# Substitutions in a nanobody against a putative Fis-like DNA-binding protein

The target was a putative Fis-like DNA-binding protein from Gammaproteobacteria.

Target sequence: MDNKLVKHTHTAQPTTPPQTLRDSVHHSMTSYFKQLDGQPVTDVYQMVLAEIEAPLFETVMAYTKDNQTKASELLGLNRGTLRKKLKQYGLL

Starting nanobody, numbered sequentially along the chain: QVQLVESGGGLVQPGGSLRLSCAASGFIFIGALMIWVRQAPGKGPEWIAYITPLGSTIRDDSTKGRFTISRDNAKNTLYLQMTSLKPEDTALYYCARLKGSSLEIDYRGPGTQVTVSS

The predicted pose of the binder on its target:
Amino acid sequence: MDNKLVKHTHTAQPTTPPQTLRDSVHHSMTSYFKQLDGQPVTDVYQMVLAEIEAPLFETVMAYTKDNQTKASELLGLNRGTLRKKLKQYGLL
Amino acid sequence: QVQLVESGGGLVQPGGSLRLSCAASGFIFIGALMIWVRQAPGKGPEWIAYITPLGSTIRDDSTKGRFTISRDNAKNTLYLQMTSLKPEDTALYYCARLKGSSLEIDYRGPGTQVTVSS
């Protein structure tokens, strides 16, 4: 009987709460509002928008090798809007 | 009234580590952009890193990833974890609140001195 030579591999359950971008936003904001506990903050819309837009523009610019024309086409934004956003996030 | 009070500085040997704290009061900390800045004698202020209300961090490459900014919104406290400290890290370190999207400092603390020397 060699049961002592067979080791069970303990598999930890995956505990990554966010599975999608939508889930990530929901999880982060649920936690934020819990901590906020009624404090009067404003500008939450722009706060959350900036959290998403910055990495979006960063990754798209990397993907297009800094080609603003291709990036604007991929994003569905005109070039003027793209350039304004890139300046806003320090990516230009 | 806005108050920012730094602590955790001191004398440390090269290669050492320190964790700086910045206790905030008098404003809604959880909604604020916060920054660590340092100023060495005879030099201008140098931005180290800032952190958004939701915890995203932006760092200047000058520290080569040795410094990590973080926040604890439940304790109204900002942190700077410093590792692999070098003599050129010797400076007055202070925290500050950034003004919205302009990234302009509108309040700063008095700072805590960090001295890296053998």
């Amino acid at each position: 009987m060699d049961n002592k030579l067979v080791k069970h591999t303990h598999t930890a359950q995956p505990t990554t709460p966010p599975q999608t971008l939508r889930d990530s936003v929901h999880h982060s904001m649920t936690s934020y509002f819990k901590q906020l506990d009624g404090q009067p903050v404003t500008d939450v819309y722009q706060m959350v928008l900036a959290e998403i837009e910055a990495p979006l523009f960063e990754t798209v610019m990397a993907y297009t090798k800094d080609n603003q024309t291709k990036a604007s086409e991929l994003l569905g934004l005109n070039r003027g809007t793209l350039r304004k956003k890139l300046k806003q996030y320090g990516l230009l | 009234q806005v108050q920012l009070v730094e602590s955790g500085g001191g004398l440390v040997q090269p290669g050492g580590s320190l964790r700086l704290s910045c206790a905030a009061s008098g404003f809604i900390f959880i909604g604020a952009l916060m920054i660590w800045v340092r100023q060495a004698p005879g030099k201008g202020p140098e931005w180290i890193a800032y952190i958004t209300p939701l915890g995203s961090t932006i760092r200047d490459d000058s520290t080569k990833g040795r410094f990590t900014i973080s926040r604890d919104n439940a304790k109204n406290t900002l942190y700077l974890q410093m590792t692999s400290l070098k003599p050129e890290d010797t400076a007055l370190y202070y925290c500050a609140r950034l003004k919205g999207s302009s990234l302009e400092i509108d309040y700063r603390g008095p700072g805590t001195q960090v001295t890296v020397s053998s």

Every structure and binding outcome described here was predicted, and none was measured.

## The CDR1 and CDR2 loops

The first design, I30L+G31I in CDR1, was far less likely to bind than the starting nanobody, by the model. Binder I30 had rested against target Y32, Q35 and L36, with its backbone hydrogen-bonded to Y32, while G31 had only grazed target Y32 and V41. The variant could not be placed reliably, and neither substitution could be blamed from this pair alone.

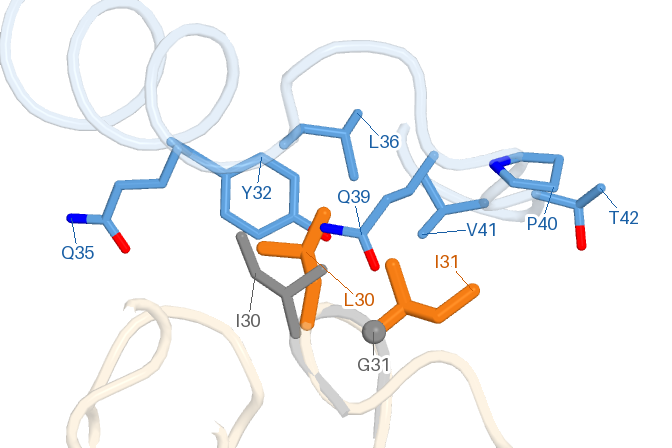
I30L+G31I laid onto the earlier pose near target Y32, Q35, L36 and V41, with old side chains gray, new ones orange and target residues blue. Only one of the repeated predictions is pictured each time, with dashes for its possible hydrogen bonds; the text follows the consensus of the predictions, so the two can differ.

S56N, in CDR2, was computed to be strongly unfavorable. The serine had hydrogen-bonded to target E51, and with asparagine no dependable complex emerged. The longer amide may not have fitted where a small hydroxyl met the carboxylate.

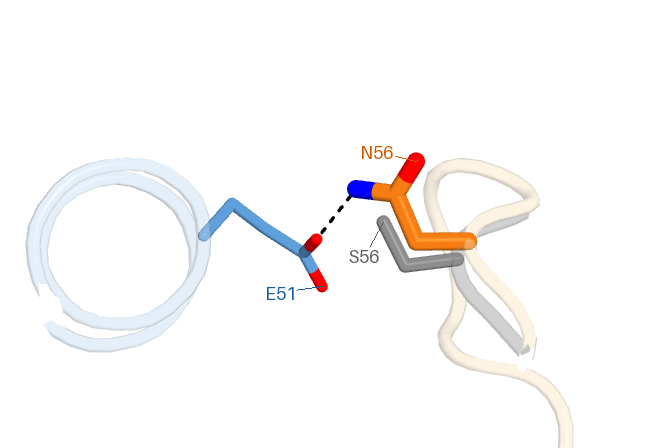
S56N beside target E51.

With I58R, also in CDR2, the model made binding more likely. Isoleucine had made no lasting contact, whereas the long, positively charged arginine formed a salt bridge with target E58, and the nanobody shifted on the target. This design replaced the start as the incumbent, the best so far.

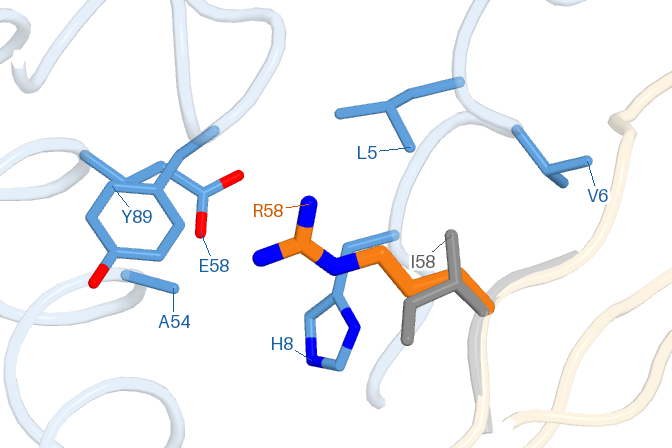
I58R near target A54, E58 and Y89, with the old binder laid onto the new pose.

## Positions 30 and 103

I30N+L103I left the predicted chance of binding about level, and the incumbent stayed. Binder N30 kept the backbone bond to target Y32 and added a hydrogen bond to Q39, but gave up packing against Y32 and Q35. In CDR3, I103 engaged target Q88, Y89 and G90, where leucine had found no steady partner. Binder S101 and S102 also gained contacts, while those of binder L54 with target V48 and binder N73 with target Q35 disappeared.

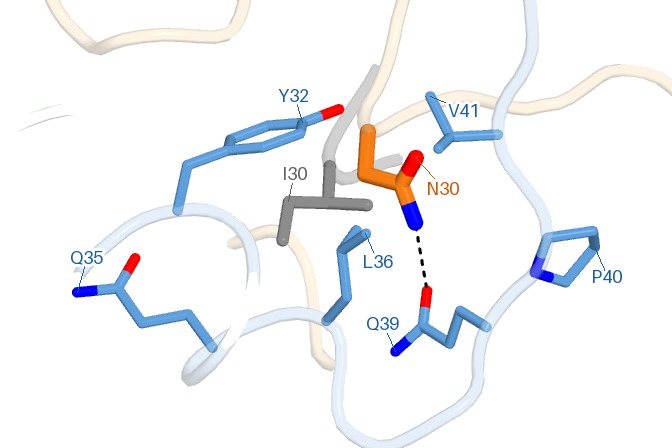
I30N among target Y32, Q35, L36 and Q39.

L103I alone was computed to be favorable and joined I58R in the incumbent. The isoleucine lay against target G90 and formed a main-chain hydrogen bond with the backbone of Q88, although binder L54 again lost target V48. The comparison suggested that I30N had cancelled this benefit in the preceding design.

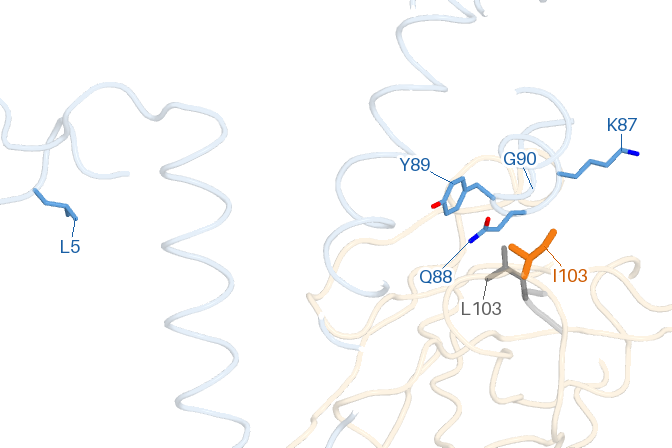
L103I beside target Q88, Y89 and G90.

## Around target M47 and the Q39–V41 loop

By the model, P53D made binding much less likely. The CDR2 proline had sat against target M47, and the aspartate variant had no convincing placement. Putting a charge beside methionine and removing proline's restraint on the loop were both plausible causes.

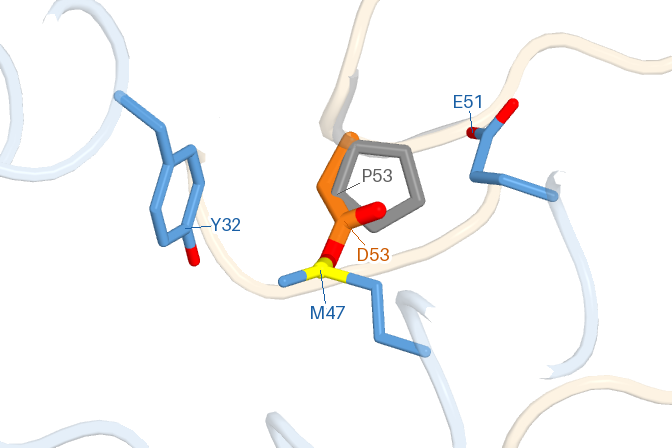
P53D near target Y32, M47 and E51.

The pair I28T+L98G was favorable in the computation, and both substitutions were carried forward. Binder I28 had leaned on target P40, whereas threonine hydrogen-bonded to that residue's backbone and touched Q39 and V41. Neither residue at CDR3 position 98 held a steady contact. Elsewhere, binder Y50 engaged target Y89 and binder R58 reached target L91, while the bond from binder N73 to target Q35 was lost. The gain could not be assigned to either substitution alone.

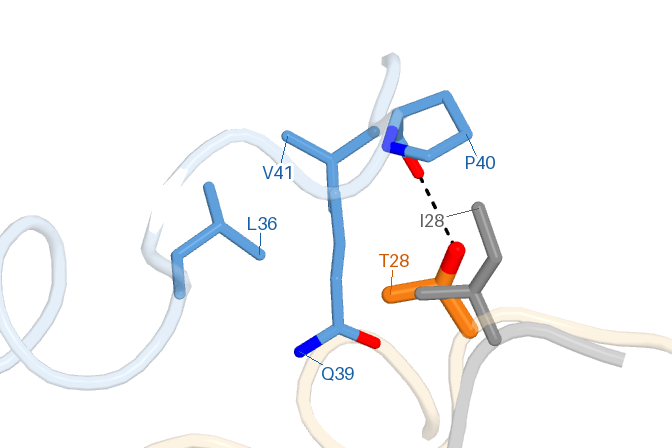
I28T beside target Q39, P40 and V41.

G31A was computed to be neutral and was not retained. Its methyl group settled against target V41, which glycine had only brushed. There seemed to be room for a small side chain, but little reward for adding one.

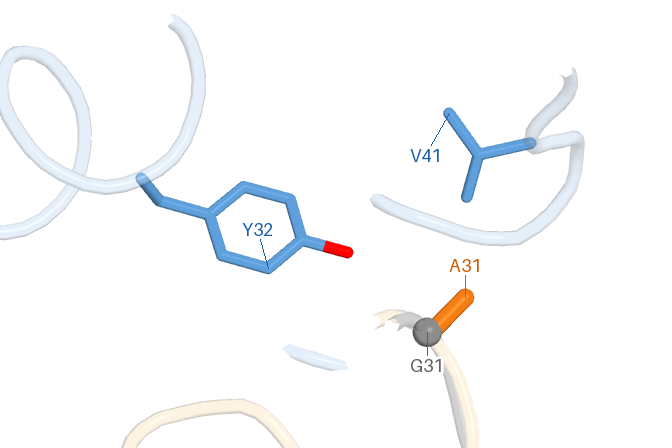
G31A near target Y32 and V41.

## The target's C-terminal segment and the Q39–V41 loop

The model rated R58H+I103Q far less likely to bind than the incumbent. Histidine lost arginine's salt bridge to target E58, its hydrogen bond to the G90 backbone and its contact with L91. Glutamine merely skimmed target Q88, without isoleucine's backbone bond, and binder Y50 let go of target Y89. Either substitution, or both, could have driven the decline.

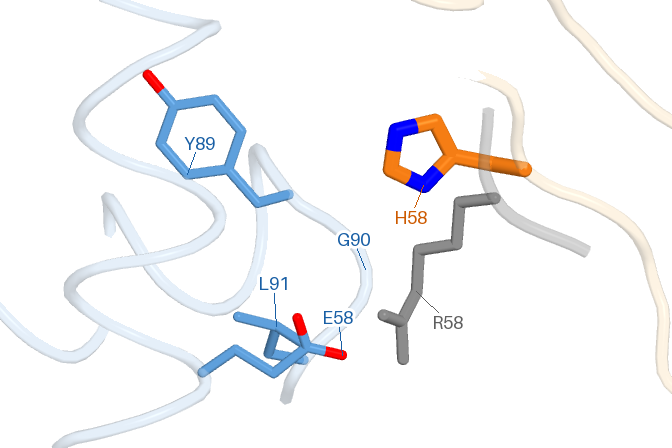
R58H near target E58, G90 and L91.

Predicted binding was essentially unchanged by T28I+A32S, so the incumbent stood. Isoleucine gave up the hydrogen bond to the target P40 backbone but lay against P40 and V41, and binder position 32 remained without a steady partner. Unless A32S compensated, the threonine hydroxyl was dispensable.

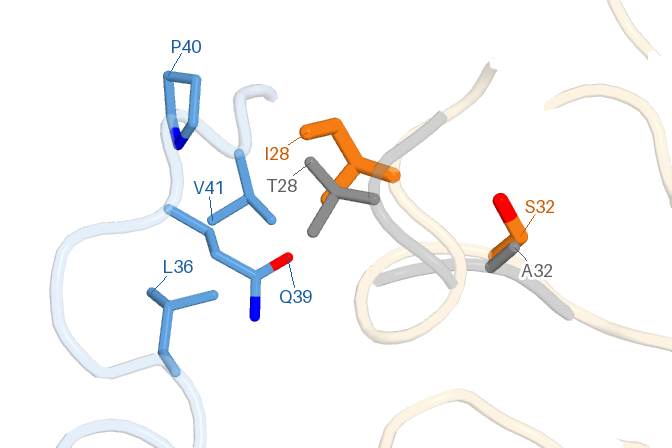
T28I+A32S with target Q39, P40 and V41.

S102T+I103L, in CDR3, was computed to be unfavorable. Threonine touched target Q88 as serine had, but leucine lost the backbone bond and made only glancing contact with Q88 and G90. The contacts thus pointed toward binder position 103.

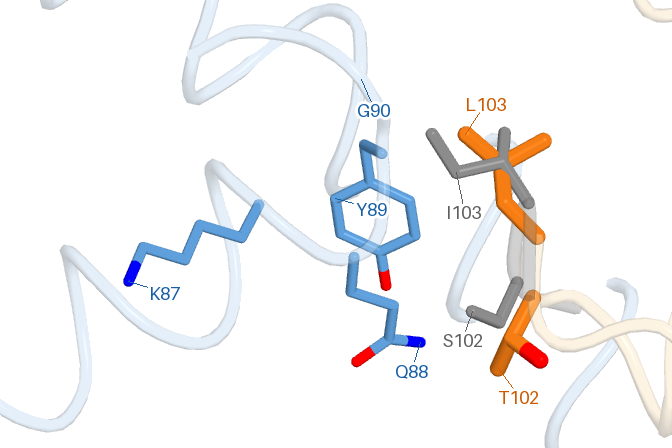
S102T+I103L beside target K87, Q88, Y89 and G90.

On its own, I103L also lowered the modelled likelihood of binding. This time the backbone bond to target Q88 survived, yet the contact with G90 was lost. Because leucine and isoleucine are isomers, side-chain shape probably mattered more than size.

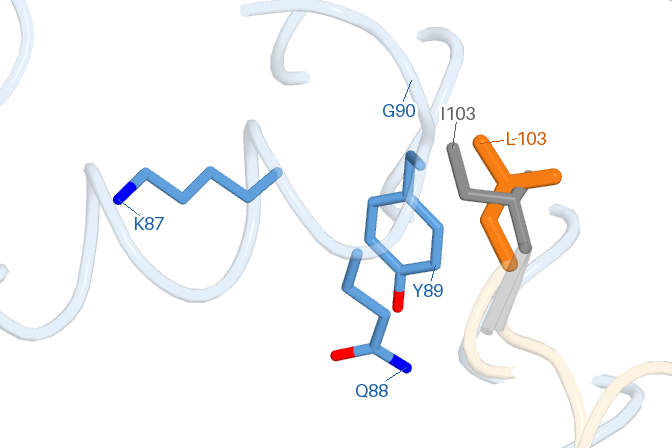
I103L beside target Q88 and G90.

R58Y was about as likely to bind as the incumbent, by the model, and arginine was kept. Tyrosine traded the contacts with target E58, G90 and L91 for packing against A54. The salt bridge therefore appeared replaceable when a large side chain found another surface.

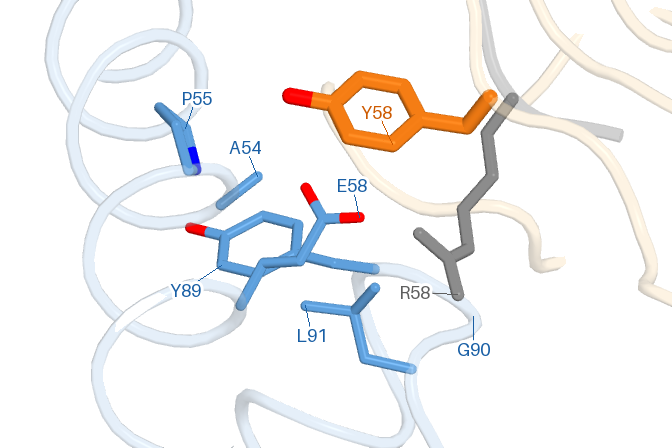
R58Y among target A54, E58, G90 and L91.

The computed effect of I103T was unfavorable. Threonine preserved the main-chain bond to target Q88 and added a side-chain hydrogen bond to the same backbone, but lost G90. Branching like isoleucine was evidently not enough, perhaps because threonine lacked its nonpolar reach.

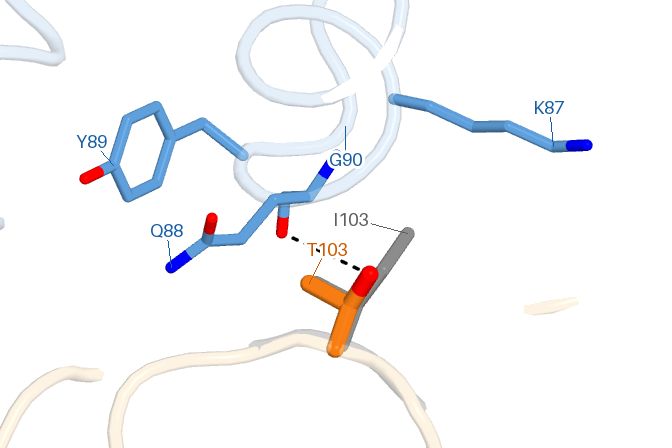
I103T near target Q88, Y89 and G90.

Back in CDR1, T28K made the nanobody less likely to bind in the model. Lysine touched target P40 but lost the bond to its backbone and the contacts with Q39 and V41. Binder N73 regained target Q35 without making up the difference. A long, charged side chain seemed to suit this loop less well than compact threonine or isoleucine.

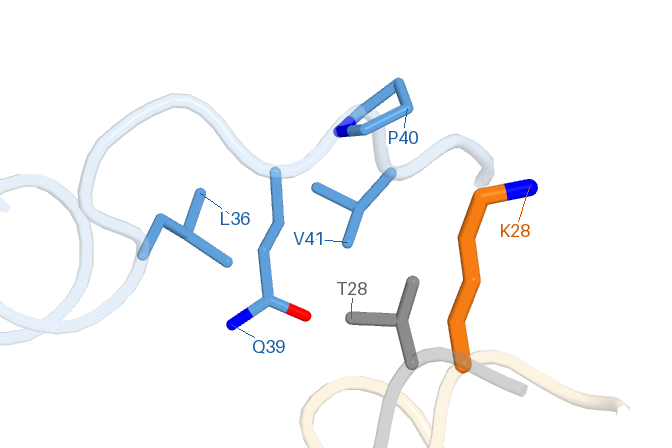
T28K beside target Q39, P40 and V41.

## The flanks of CDR2

R58S was computed to be unfavorable. Serine kept none of arginine's contacts with target E58, G90 and L91, and binder Y50 no longer nestled against target Y89. Unlike tyrosine, serine was probably too short to find another partner.

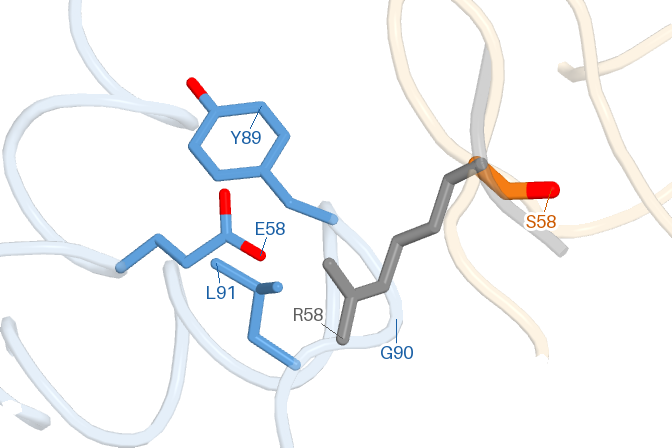
R58S with target E58, Y89, G90 and L91.

With Y50R, binding became far less likely, by the model. The tyrosine had lain against target Y89 and hydrogen-bonded to its backbone, whereas arginine held no lasting contact. A flexible, charged chain apparently could not stand in for a rigid ring tipped with a hydroxyl.

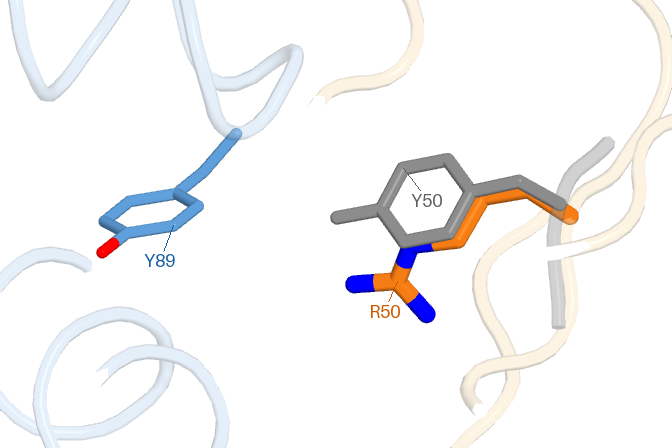
Y50R beside target Y89.

## The target helix bearing Y32

I30L alone was neutral in the computation and was not adopted. Leucine reproduced the backbone bond to target Y32 and the packing against Y32, Q35 and L36. This implicated G31I in the first design's large decline, perhaps through crowding near target Y32 and V41, although the incumbent had changed in between.

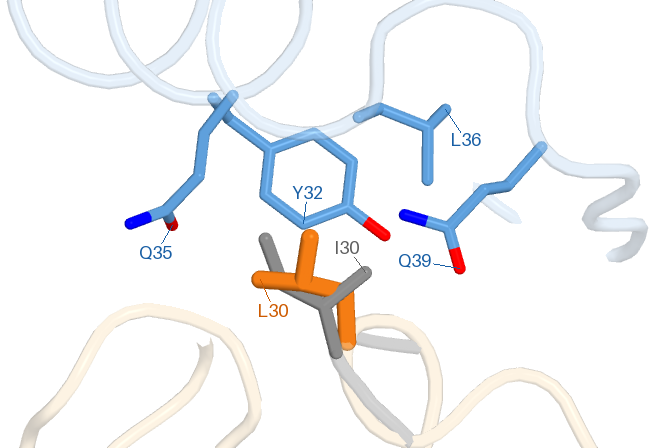
I30L among target Y32, Q35 and L36.

## The whole interface

The best design carried I28T+I58R+L98G+L103I. It had a confidently predicted interface and was far more likely to bind than the start, by the model.

Final sequence: QVQLVESGGGLVQPGGSLRLSCAASGFTFIGALMIWVRQAPGKGPEWIAYITPLGSTRRDDSTKGRFTISRDNAKNTLYLQMTSLKPEDTALYYCARGKGSSIEIDYRGPGTQVTVSS

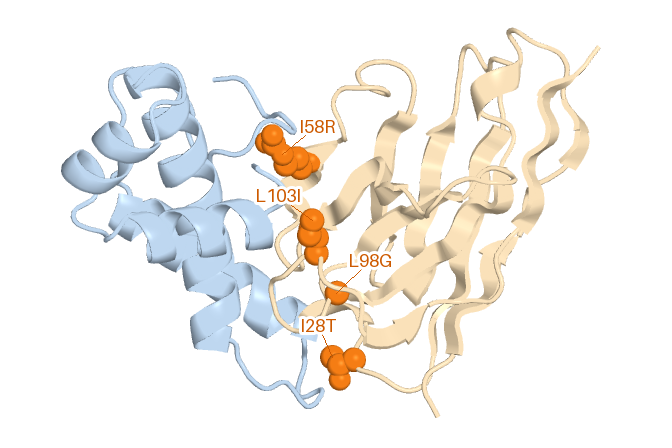
The final complex, with the target pale blue, the binder pale orange and side chains that differ from the start as orange spheres.

Near the target's C terminus, the predictions favored binder Y50 against target Y89, and binder I103 bonded to the target Q88 backbone and fitted against G90. Binder position 58 did best with a large side chain that reached the target, either arginine at E58 or tyrosine at A54.

Around target M47 and E51, the predictions favored keeping binder P53 for nonpolar contact and S56 for its hydrogen bond. Binder T52 and L54 shared this patch but were never varied. In CDR1, the model accepted threonine or isoleucine at 28, a hydrophobic isoleucine or leucine at 30, and glycine or alanine at 31. The contribution of L98G was never isolated.

The substitutions to avoid, by the same predictions, were lysine at binder position 28, arginine at 50, aspartate at 53, asparagine at 56, serine or isoleucine at 58, and leucine or threonine at 103. The evidence against asparagine at 30, a bulky residue at 31, histidine at 58 and glutamine at 103 came only from paired substitutions.